The target is snaclec rhodocetin subunit alpha-like, from Asterias.

Target sequence: MAFWKVCFLMGQLIGLGLAQTDGPVVPVELREFEEIRQEKVACPDKSYTVLNQFCYKVFPDRKTWIDAEDLCTKEETAIGQGHLVSILNQQENEDVFKLWQATNPPKTGCYSTAWIGLSDTNDNDNIDFIWSDGKSFNYTNWKPNANLKNLKKSCVSLWKGFWETTSCERKMAYICKVPL

Starting binder sequence: DEIREYAESLMARLTRAIAEGRMSDHTRRLVRHQMRLLQRYLAAGDDSPAARRKIAAIIAFLERMVRRYQ

Backbone model:
């Protein structure tokens, strides 16, 4: 049952505004905007998980970092193109790790890893980490004692919920993030 | 148009930097991957806001690489 409430301009009132006005009316255009948005945009398929304004999916196929990134860029929505997952804050890191664990539960003494979209594009000991989707690099969650200056370990994987640099030529599972 | 010419100039500069051997293997592969995507998007001629965002993001990445390896 929907009650239409008429938005009244504030009566002046009365002492200090003893107006008997109905509450504000939600504009129809706001409601239509949300309905249109929900109906027109969906993740690439049903196996994706929706978090906030993004679709996430774990791919168990073992790929090098660049091959994984290429495969993620073939995933898309009407809003944009997929990439290897970027992780922009602690909550997103926890959500992505939970998604990884749900697909790849840990085994005693063994921890699997997954590619994330971070890599070091620098040579000659200068560090220049960037997200493949172009998001700003501000938040970090490096494993304790991470060595970020090893030029042979320029790509980043998720390990125990932390970030670890490793060789870009290793083949491992990967996580795609697609805008919604 | 002007964006296509600018993009081609960036790609030509980076192609030369790759040939000079100054990039790590990873950086070279990522730059080549981004250039291939950019060429595909420009050839498609799609003028939608989503296509423009994709092109702009790649151009920004290539500009960053040009500044690094020029």
């Amino acid at each position: 049952m929907a009650f239409w409430k008429v938005c009244f301009l504030m009566g002046q009132l009365i002492g200090l505004g003893l107006a008997q006005t109905d509450g504000p009316v939600v504009p129809v255009e706001l409601r239509e905007f949300e309905e249109i948005r929900q109906e027109k945009v969906a993740c690439p398929d049903k196996s994706y998980t929706v978090l906030n304004q993004f679709c996430y999916k774990v791919f168990p196929d073992r790929k090098t970092w660049i091959d994984a990134e290429d495969l993620c860029t073939k995933e898309e929505t009407a809003i944009g193109q997929g990439h290897l997952v970027s992780i922009l804050n602690q909550q997103e890191n926890e959500d992505v790790f939970k998604l990884w664990q749900a697909t790849n539960p840990p085994k005693t003494g063994c921890y699997s890893t997954a590619w994330i979209g971070l890599s070091d594009t620098n040579d000659n000991d200068n560090i220049d980490f960037i997200w493949s989707d172009g998001k700003s690099f501000n938040y970090t969650n490096w494993k304790p004692n991470a060595n970020l200056k090893n030029l042979k370990k320029s790509c980043v994987s998720l390990w125990k919920g932390f970030w670890e640099t490793t060789s870009c030529e290793r083949k491992m599972a990967y996580i795609c993030k697609v805008p919604l | 148009d002007e964006i296509r010419e600018y993009a081609e100039s960036l790609m030509a500069r980076l192609t030369r930097a790759i040939a000079e051997g100054r990039m790590s293997d990873h950086t070279r592969r990522l730059v080549r991957h981004q250039m291939r995507l950019l060429q595909r998007y420009l050839a498609a001629g799609d003028d939608s806001p989503a296509a423009r965002r994709k092109i702009a993001a790649i151009i920004a990445f290539l500009e960053r690489m040009v500044r690094r390896y020029q």

All structures and binding outcomes here are predictions drawn from modeled complexes, not measurements.

Q: What does M23G/S24E do, in the loop before the binder's second helix?

A: Predicted binding is far weaker than for the starting design, which remains the reference. Met23 has no lasting target contact and Ser24 only grazes the target's Asn122, yet the variant cannot be placed reliably. Glycine may loosen the loop, or glutamate may repel the target's nearby Asp123.

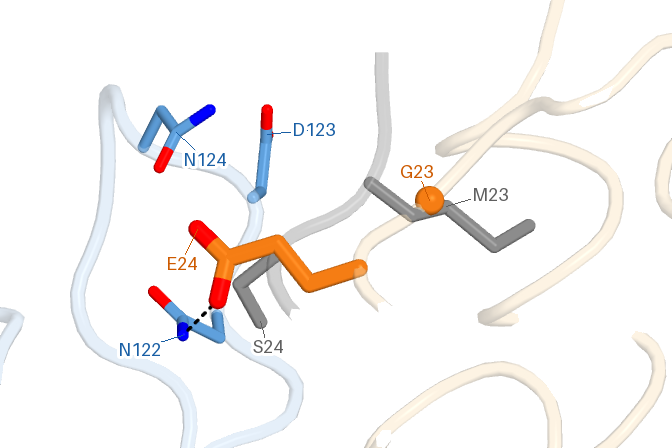
S24E and M23G near target Asn122, Asp123 and Asn124, with old side chains gray, new ones orange and target residues blue. Dashes in these pictures mark polar contacts in a single prediction; the text goes by what most predictions agree on, which may be fewer bonds.

Q: What about R29K/K54E, in the second and third helices?

A: Predicted binding is improved, and this variant becomes the reference. Lys29 keeps arginine's salt bridge to target Glu169 and also packs against Ile66. Glu54 rests on target Gln81, as lysine did, and adds a hydrogen bond to His83. Binder Thr27 also gains a hydrogen bond to target Asp123. Either mutation could account for the gain.

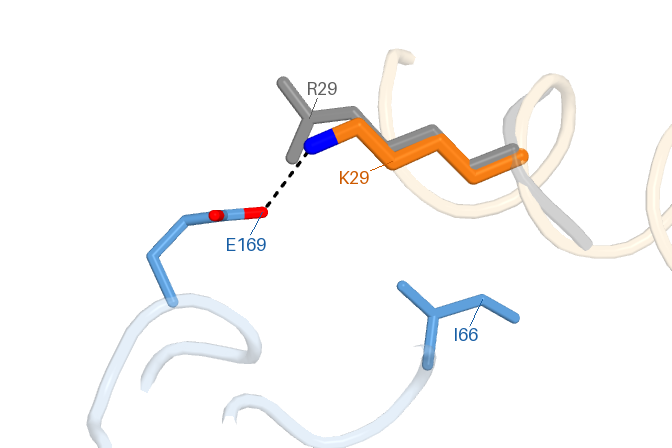
R29K with target Ile66 and Glu169.

Q: How does Y41K/F61E fare, in those same helices?

A: The calculation strongly disfavors it. Lys41 keeps the hydrogen bond to target Gln81 but lacks tyrosine's packing, and Glu61 scarcely reaches target Ile130, a hydrophobic partner for the old phenylalanine. Binder Glu54 trades its contacts for a bond to the Gln81 backbone, and Arg53 lets go of target Ile79. The aromatic rings probably supply packing that charged chains cannot.

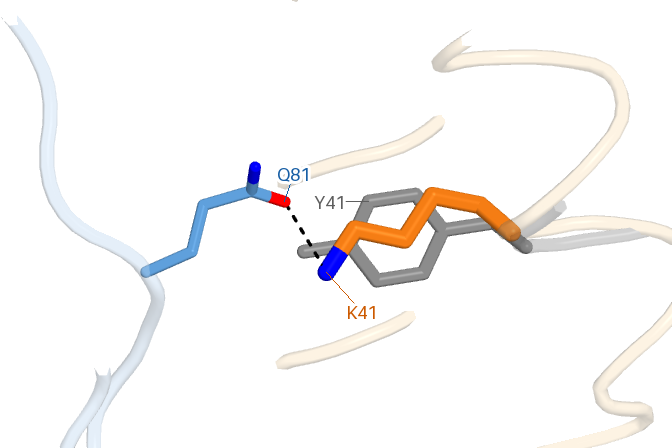
Y41K with target Gln81.

Q: What happens with L30F/A50N?

A: The variant is much less likely to bind, by the model, and finds no dependable position. In the reference, second-helix Leu30 packs against target Trp65, while third-helix Ala50 brushes the target loop from Ala78 to Gly80. Both replacements are larger, so crowding at either site is plausible.

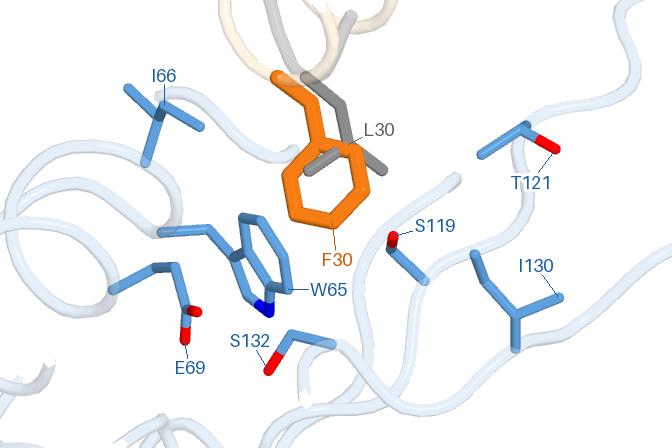
L30F among target residues including Trp65, Ile66 and Ile130.

Q: And Q34K/R40K, both in the second helix?

A: Predicted binding is sharply reduced, with no trustworthy arrangement of the complex. Gln34 only skims target Ser132, and Arg40 has no persistent partner on the target. These contacts do not explain so large a loss.

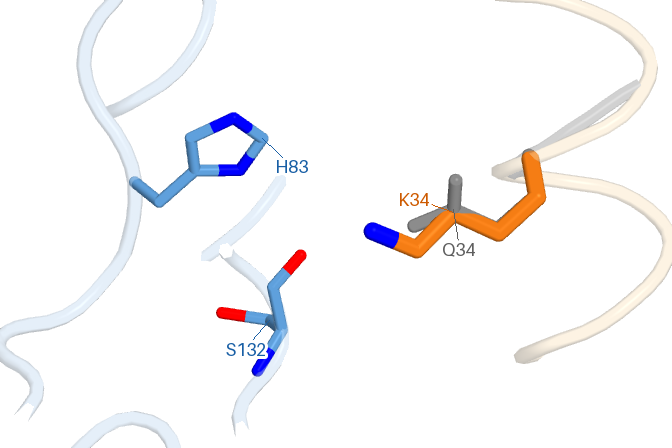
Q34K, overlaid on the reference pose, with target His83 and Ser132.

Q: What comes of D25A/A50G?

A: Predicted binding is weaker. Ala25 removes a second-helix negative charge close to target Glu169, which might be expected to help, and binder Leu30 gains packing on target Ile130. Gly50, however, grazes only Ile79 of the target loop. Glycine may destabilize the third helix, though the loss cannot be assigned to it alone.

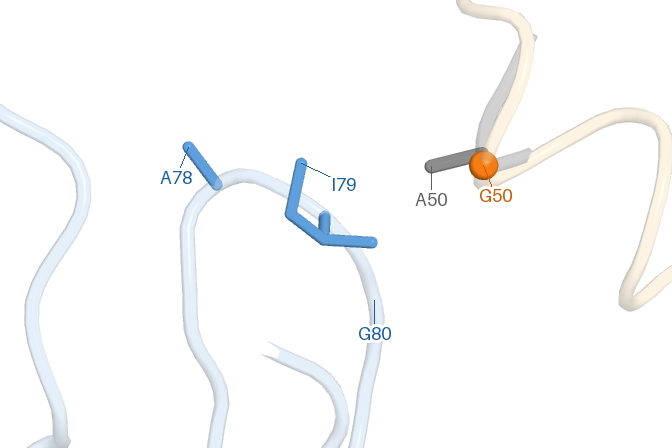
A50G with target Ala78, Ile79 and Gly80.

Q: How does the second helix take H26L/R40H?

A: The variant is heavily disfavored by the calculation, and its placement is uncertain. His26 nestles against target Trp65, Ser119, Cys155 and Cys168 and hydrogen-bonds to Ser119. Leucine has neither the flat ring nor the polar atoms for that role. Since Arg40 holds no regular target contact, position 26 is the likelier cause.

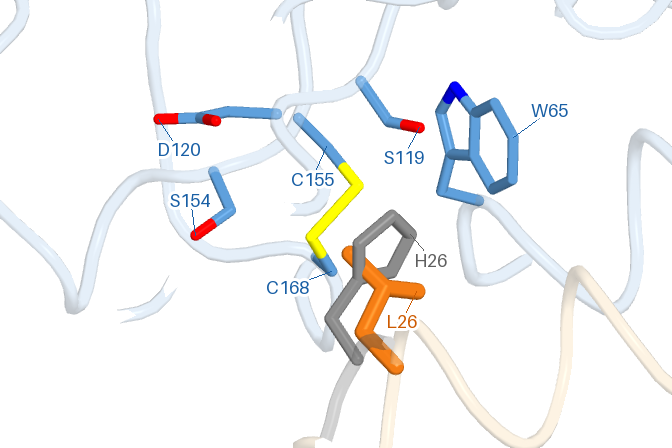
H26L among target residues including Trp65, Ser119, Cys155 and Cys168.

Q: What does E54D/R64M do in the third helix?

A: Predicted binding drops steeply, and no convincing complex emerges. Aspartate keeps the charge of Glu54 but may be too short to reach target Gln81 and His83. Arg64 forms a salt bridge with target Asp128 and lies against Ile130; methionine could imitate the packing but not the charge.

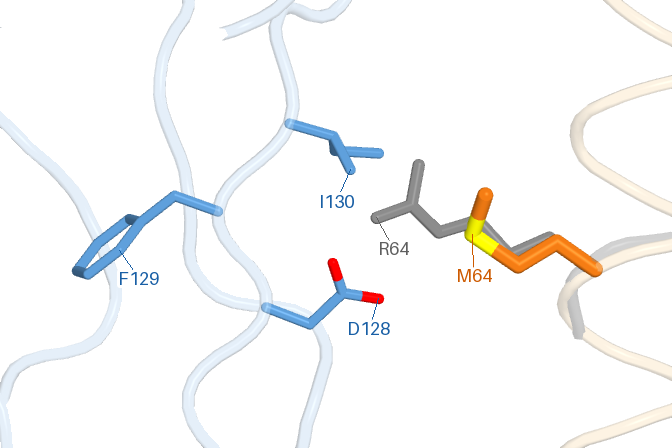
R64M, overlaid on the reference pose, with target Asp128, Phe129 and Ile130.

Q: What if the mutations are H26Y/R64Y?

A: By the model, the variant is far less likely to bind, and it has no settled orientation. Tyrosine offers a ring and a hydroxyl, but may be too long for the histidine's niche by target Trp65 and Ser119. At position 64 it cannot form the salt bridge to target Asp128.

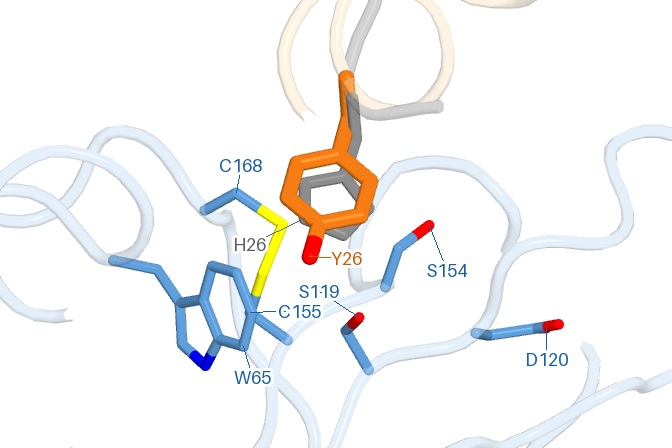
H26Y, overlaid on the reference pose, with target residues including Trp65, Ser119 and Cys168.

Q: How about R22N/H26E?

A: Predicted binding is much weaker, with no reliable fit. The binder's loop residue Arg22 makes only glancing contact with target Asp123. Glu26 removes the ring from the Trp65 niche and puts a negative charge near target Glu169. Leucine, tyrosine and glutamate at position 26 all accompany large losses, suggesting that histidine's shape and hydrogen bonding matter together.

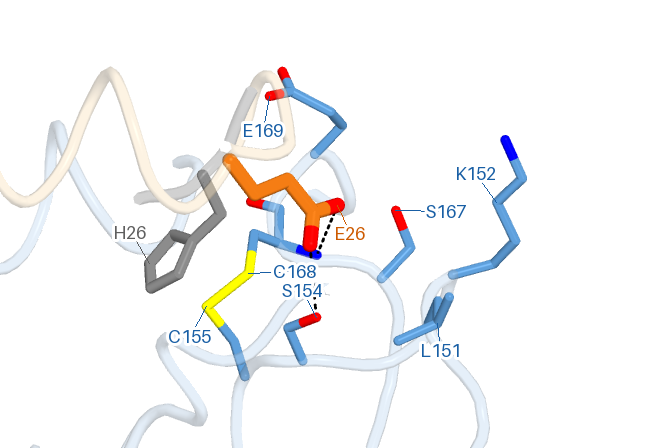
H26E among target residues including Ser154, Cys155, Cys168 and Glu169.

Q: What is the effect of L30Y/A50H?

A: The calculation disfavors it by a wide margin and cannot place it with confidence. Rings replace both Leu30, against target Trp65, and Ala50, beside the target's Ile79 loop. As with L30F/A50N, there may be too little room at one or both sites.

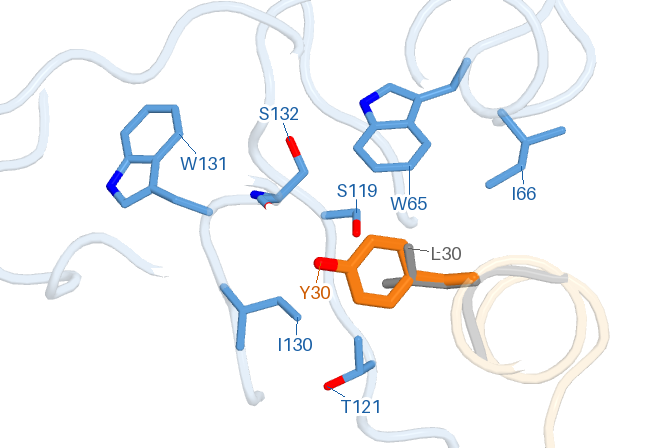
L30Y, overlaid on the reference pose, with target residues including Trp65, Ile66 and Ile130.

Q: And L30F/A50R?

A: Predicted binding is greatly reduced, and the binder's position is unresolved. Phe30 fares poorly with either asparagine or arginine at position 50, consistent with a tight space beside target Trp65. Both partners also outsize alanine, however, so the ring is not isolated as the cause.

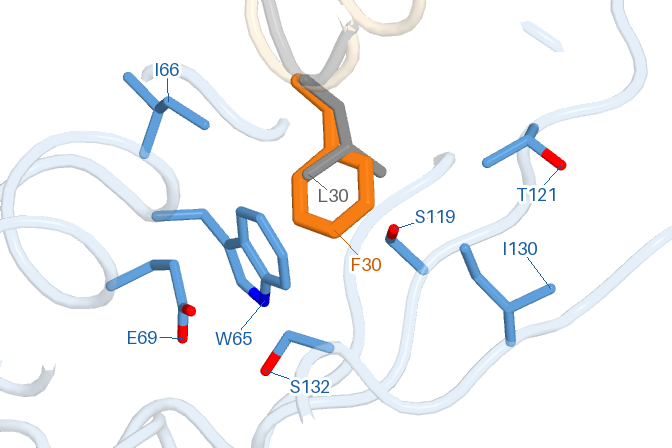
L30F, overlaid on the reference pose, with target residues including Trp65, Ile66 and Ile130.

Q: What follows from K29Y/L37V, in the second helix?

A: This variant is less likely to bind, by the model. Tyr29 gives up the salt bridge to target Glu169, instead packing on Trp65, Ile66, Glu69 and Asp70 and hydrogen-bonding to Asp70. The shorter Val37 loses leucine's contact with target Thr73. The binder shifts: its His33 leaves target Ile66 for hydrogen bonds to Glu69 and His83, and its His26 loses Cys155. The new contacts apparently do not repay those lost.

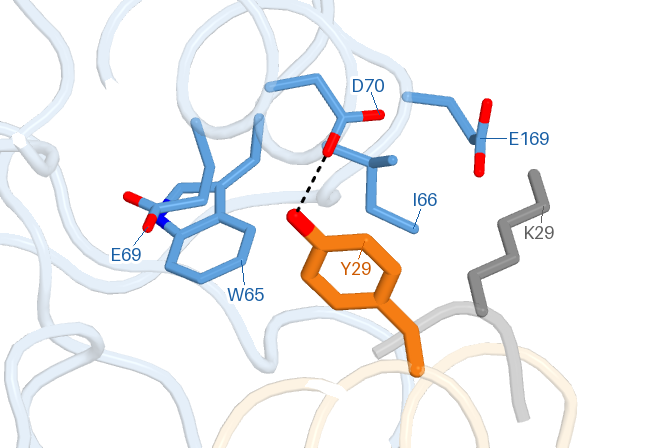
K29Y with target Trp65, Ile66, Glu69, Asp70 and Glu169.

Q: How does T27Y/R64N perform?

A: Predicted binding is far weaker, without a credible placement. Second-helix Thr27 hydrogen-bonds to target Asp123 and the Thr121 backbone, at quarters that may be too close for tyrosine. Asn64, like methionine and tyrosine there, lacks a positive charge for target Asp128.

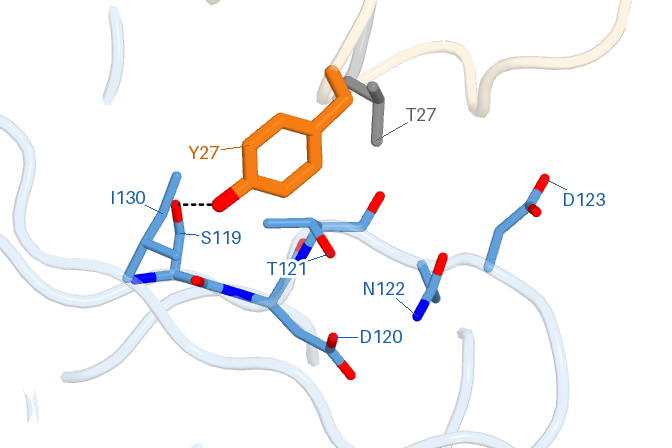
T27Y among target residues including Thr121, Asn122 and Asp123.

Q: What does K29I/Y41R bring?

A: It is strongly disfavored by the calculation. Ile29 still packs on target Ile66 but cannot pair with Glu169. Arg41 keeps the hydrogen bond to target Gln81 and adds a salt bridge to Glu76, yet loses tyrosine's packing. Together with the earlier variants, this suggests that the charge at 29 and the ring at 41 matter, though neither is changed alone.

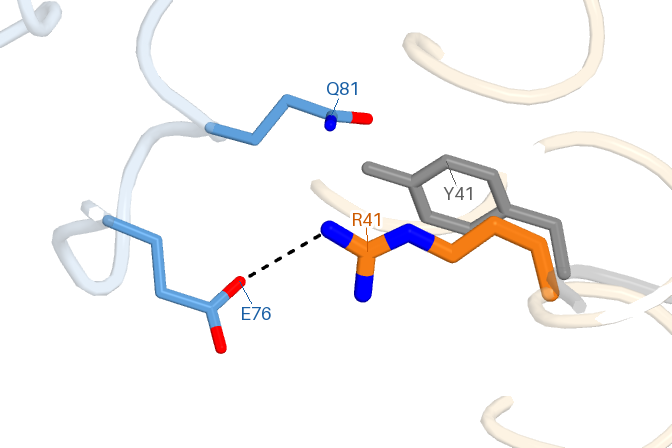
Y41R with target Glu76 and Gln81.

Q: What about A19E/Y69F, in the first and third helices?

A: Predicted binding is stronger, making this the reference. Position 19 stays clear of the target with either side chain. Phe69 packs against target Asp123 instead of hydrogen-bonding to it. Binder Ser24 and Thr27 also lose their bonds to Asp123, while Arg68 gains a salt bridge with it. That charge pair may suit the aspartate better, although an indirect contribution from Glu19 is possible.

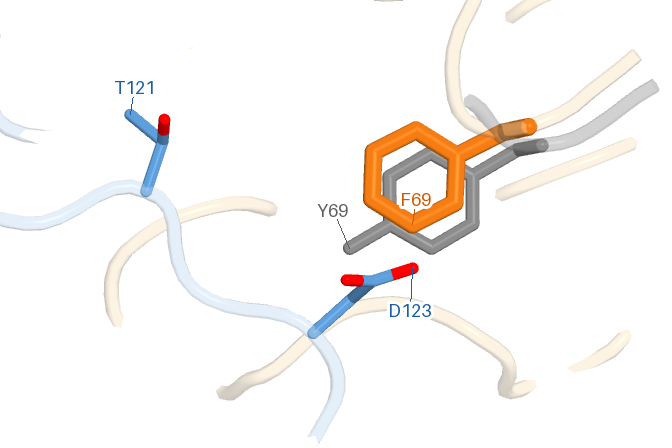
Y69F with target Thr121 and Asp123.

Q: How does S24I/Y41N fare?

A: Predicted binding is severely reduced, and the complex is poorly defined. Isoleucine brings hydrophobic bulk to the binder loop, where Ser24 just reaches target Asn122. Asparagine is probably too short to reproduce Tyr41's packing and hydrogen bond at target Gln81; it is another loss accompanying removal of that ring.

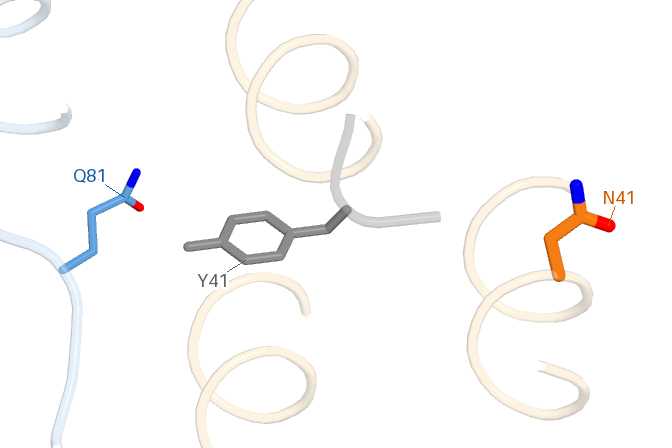
Y41N, overlaid on the reference pose, with target Gln81.

The best design overall carries A19E/R29K/K54E/Y69F. It is far more likely to bind than the starting design, by the model, and its interface is predicted with confidence.

Final binder sequence: DEIREYAESLMARLTRAIEEGRMSDHTRKLVRHQMRLLQRYLAAGDDSPAARREIAAIIAFLERMVRRFQ

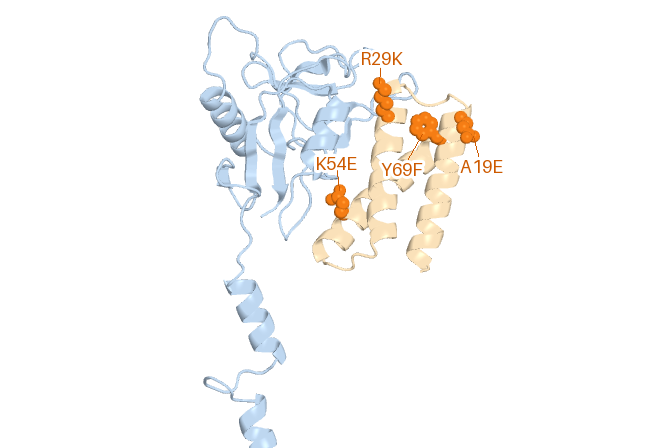
The final complex, with the target pale blue, the binder pale orange and side chains differing from the start as orange spheres.

So what does this target want? On the binder's second helix, the predictions favor histidine at 26, packed by target Trp65 and hydrogen-bonded to Ser119, a compact Thr27 against Thr121, and a positive Lys29 for Glu169. Leucines at 30 and 37 meet target Trp65 and Thr73, His33 lies on Ile66 and Asp70, and Tyr41 offers Gln81 both a ring and a hydrogen bond.

On the third helix, they favor Glu54 reaching target His83, Phe61 against Ile130, Arg64 and Arg68 for the acidic Asp128 and Asp123, and Phe69 alongside Asp123. Arg53 and Met65, never varied, contact the target's Ile79 backbone and Thr121.

With the caution that mutations always come in pairs, the predictions argue against replacing His26 or Ala50, putting bulky rings at 27 or 30, removing the charge at 29 or 64, and trading the rings at 41 or 61 for polar or charged chains.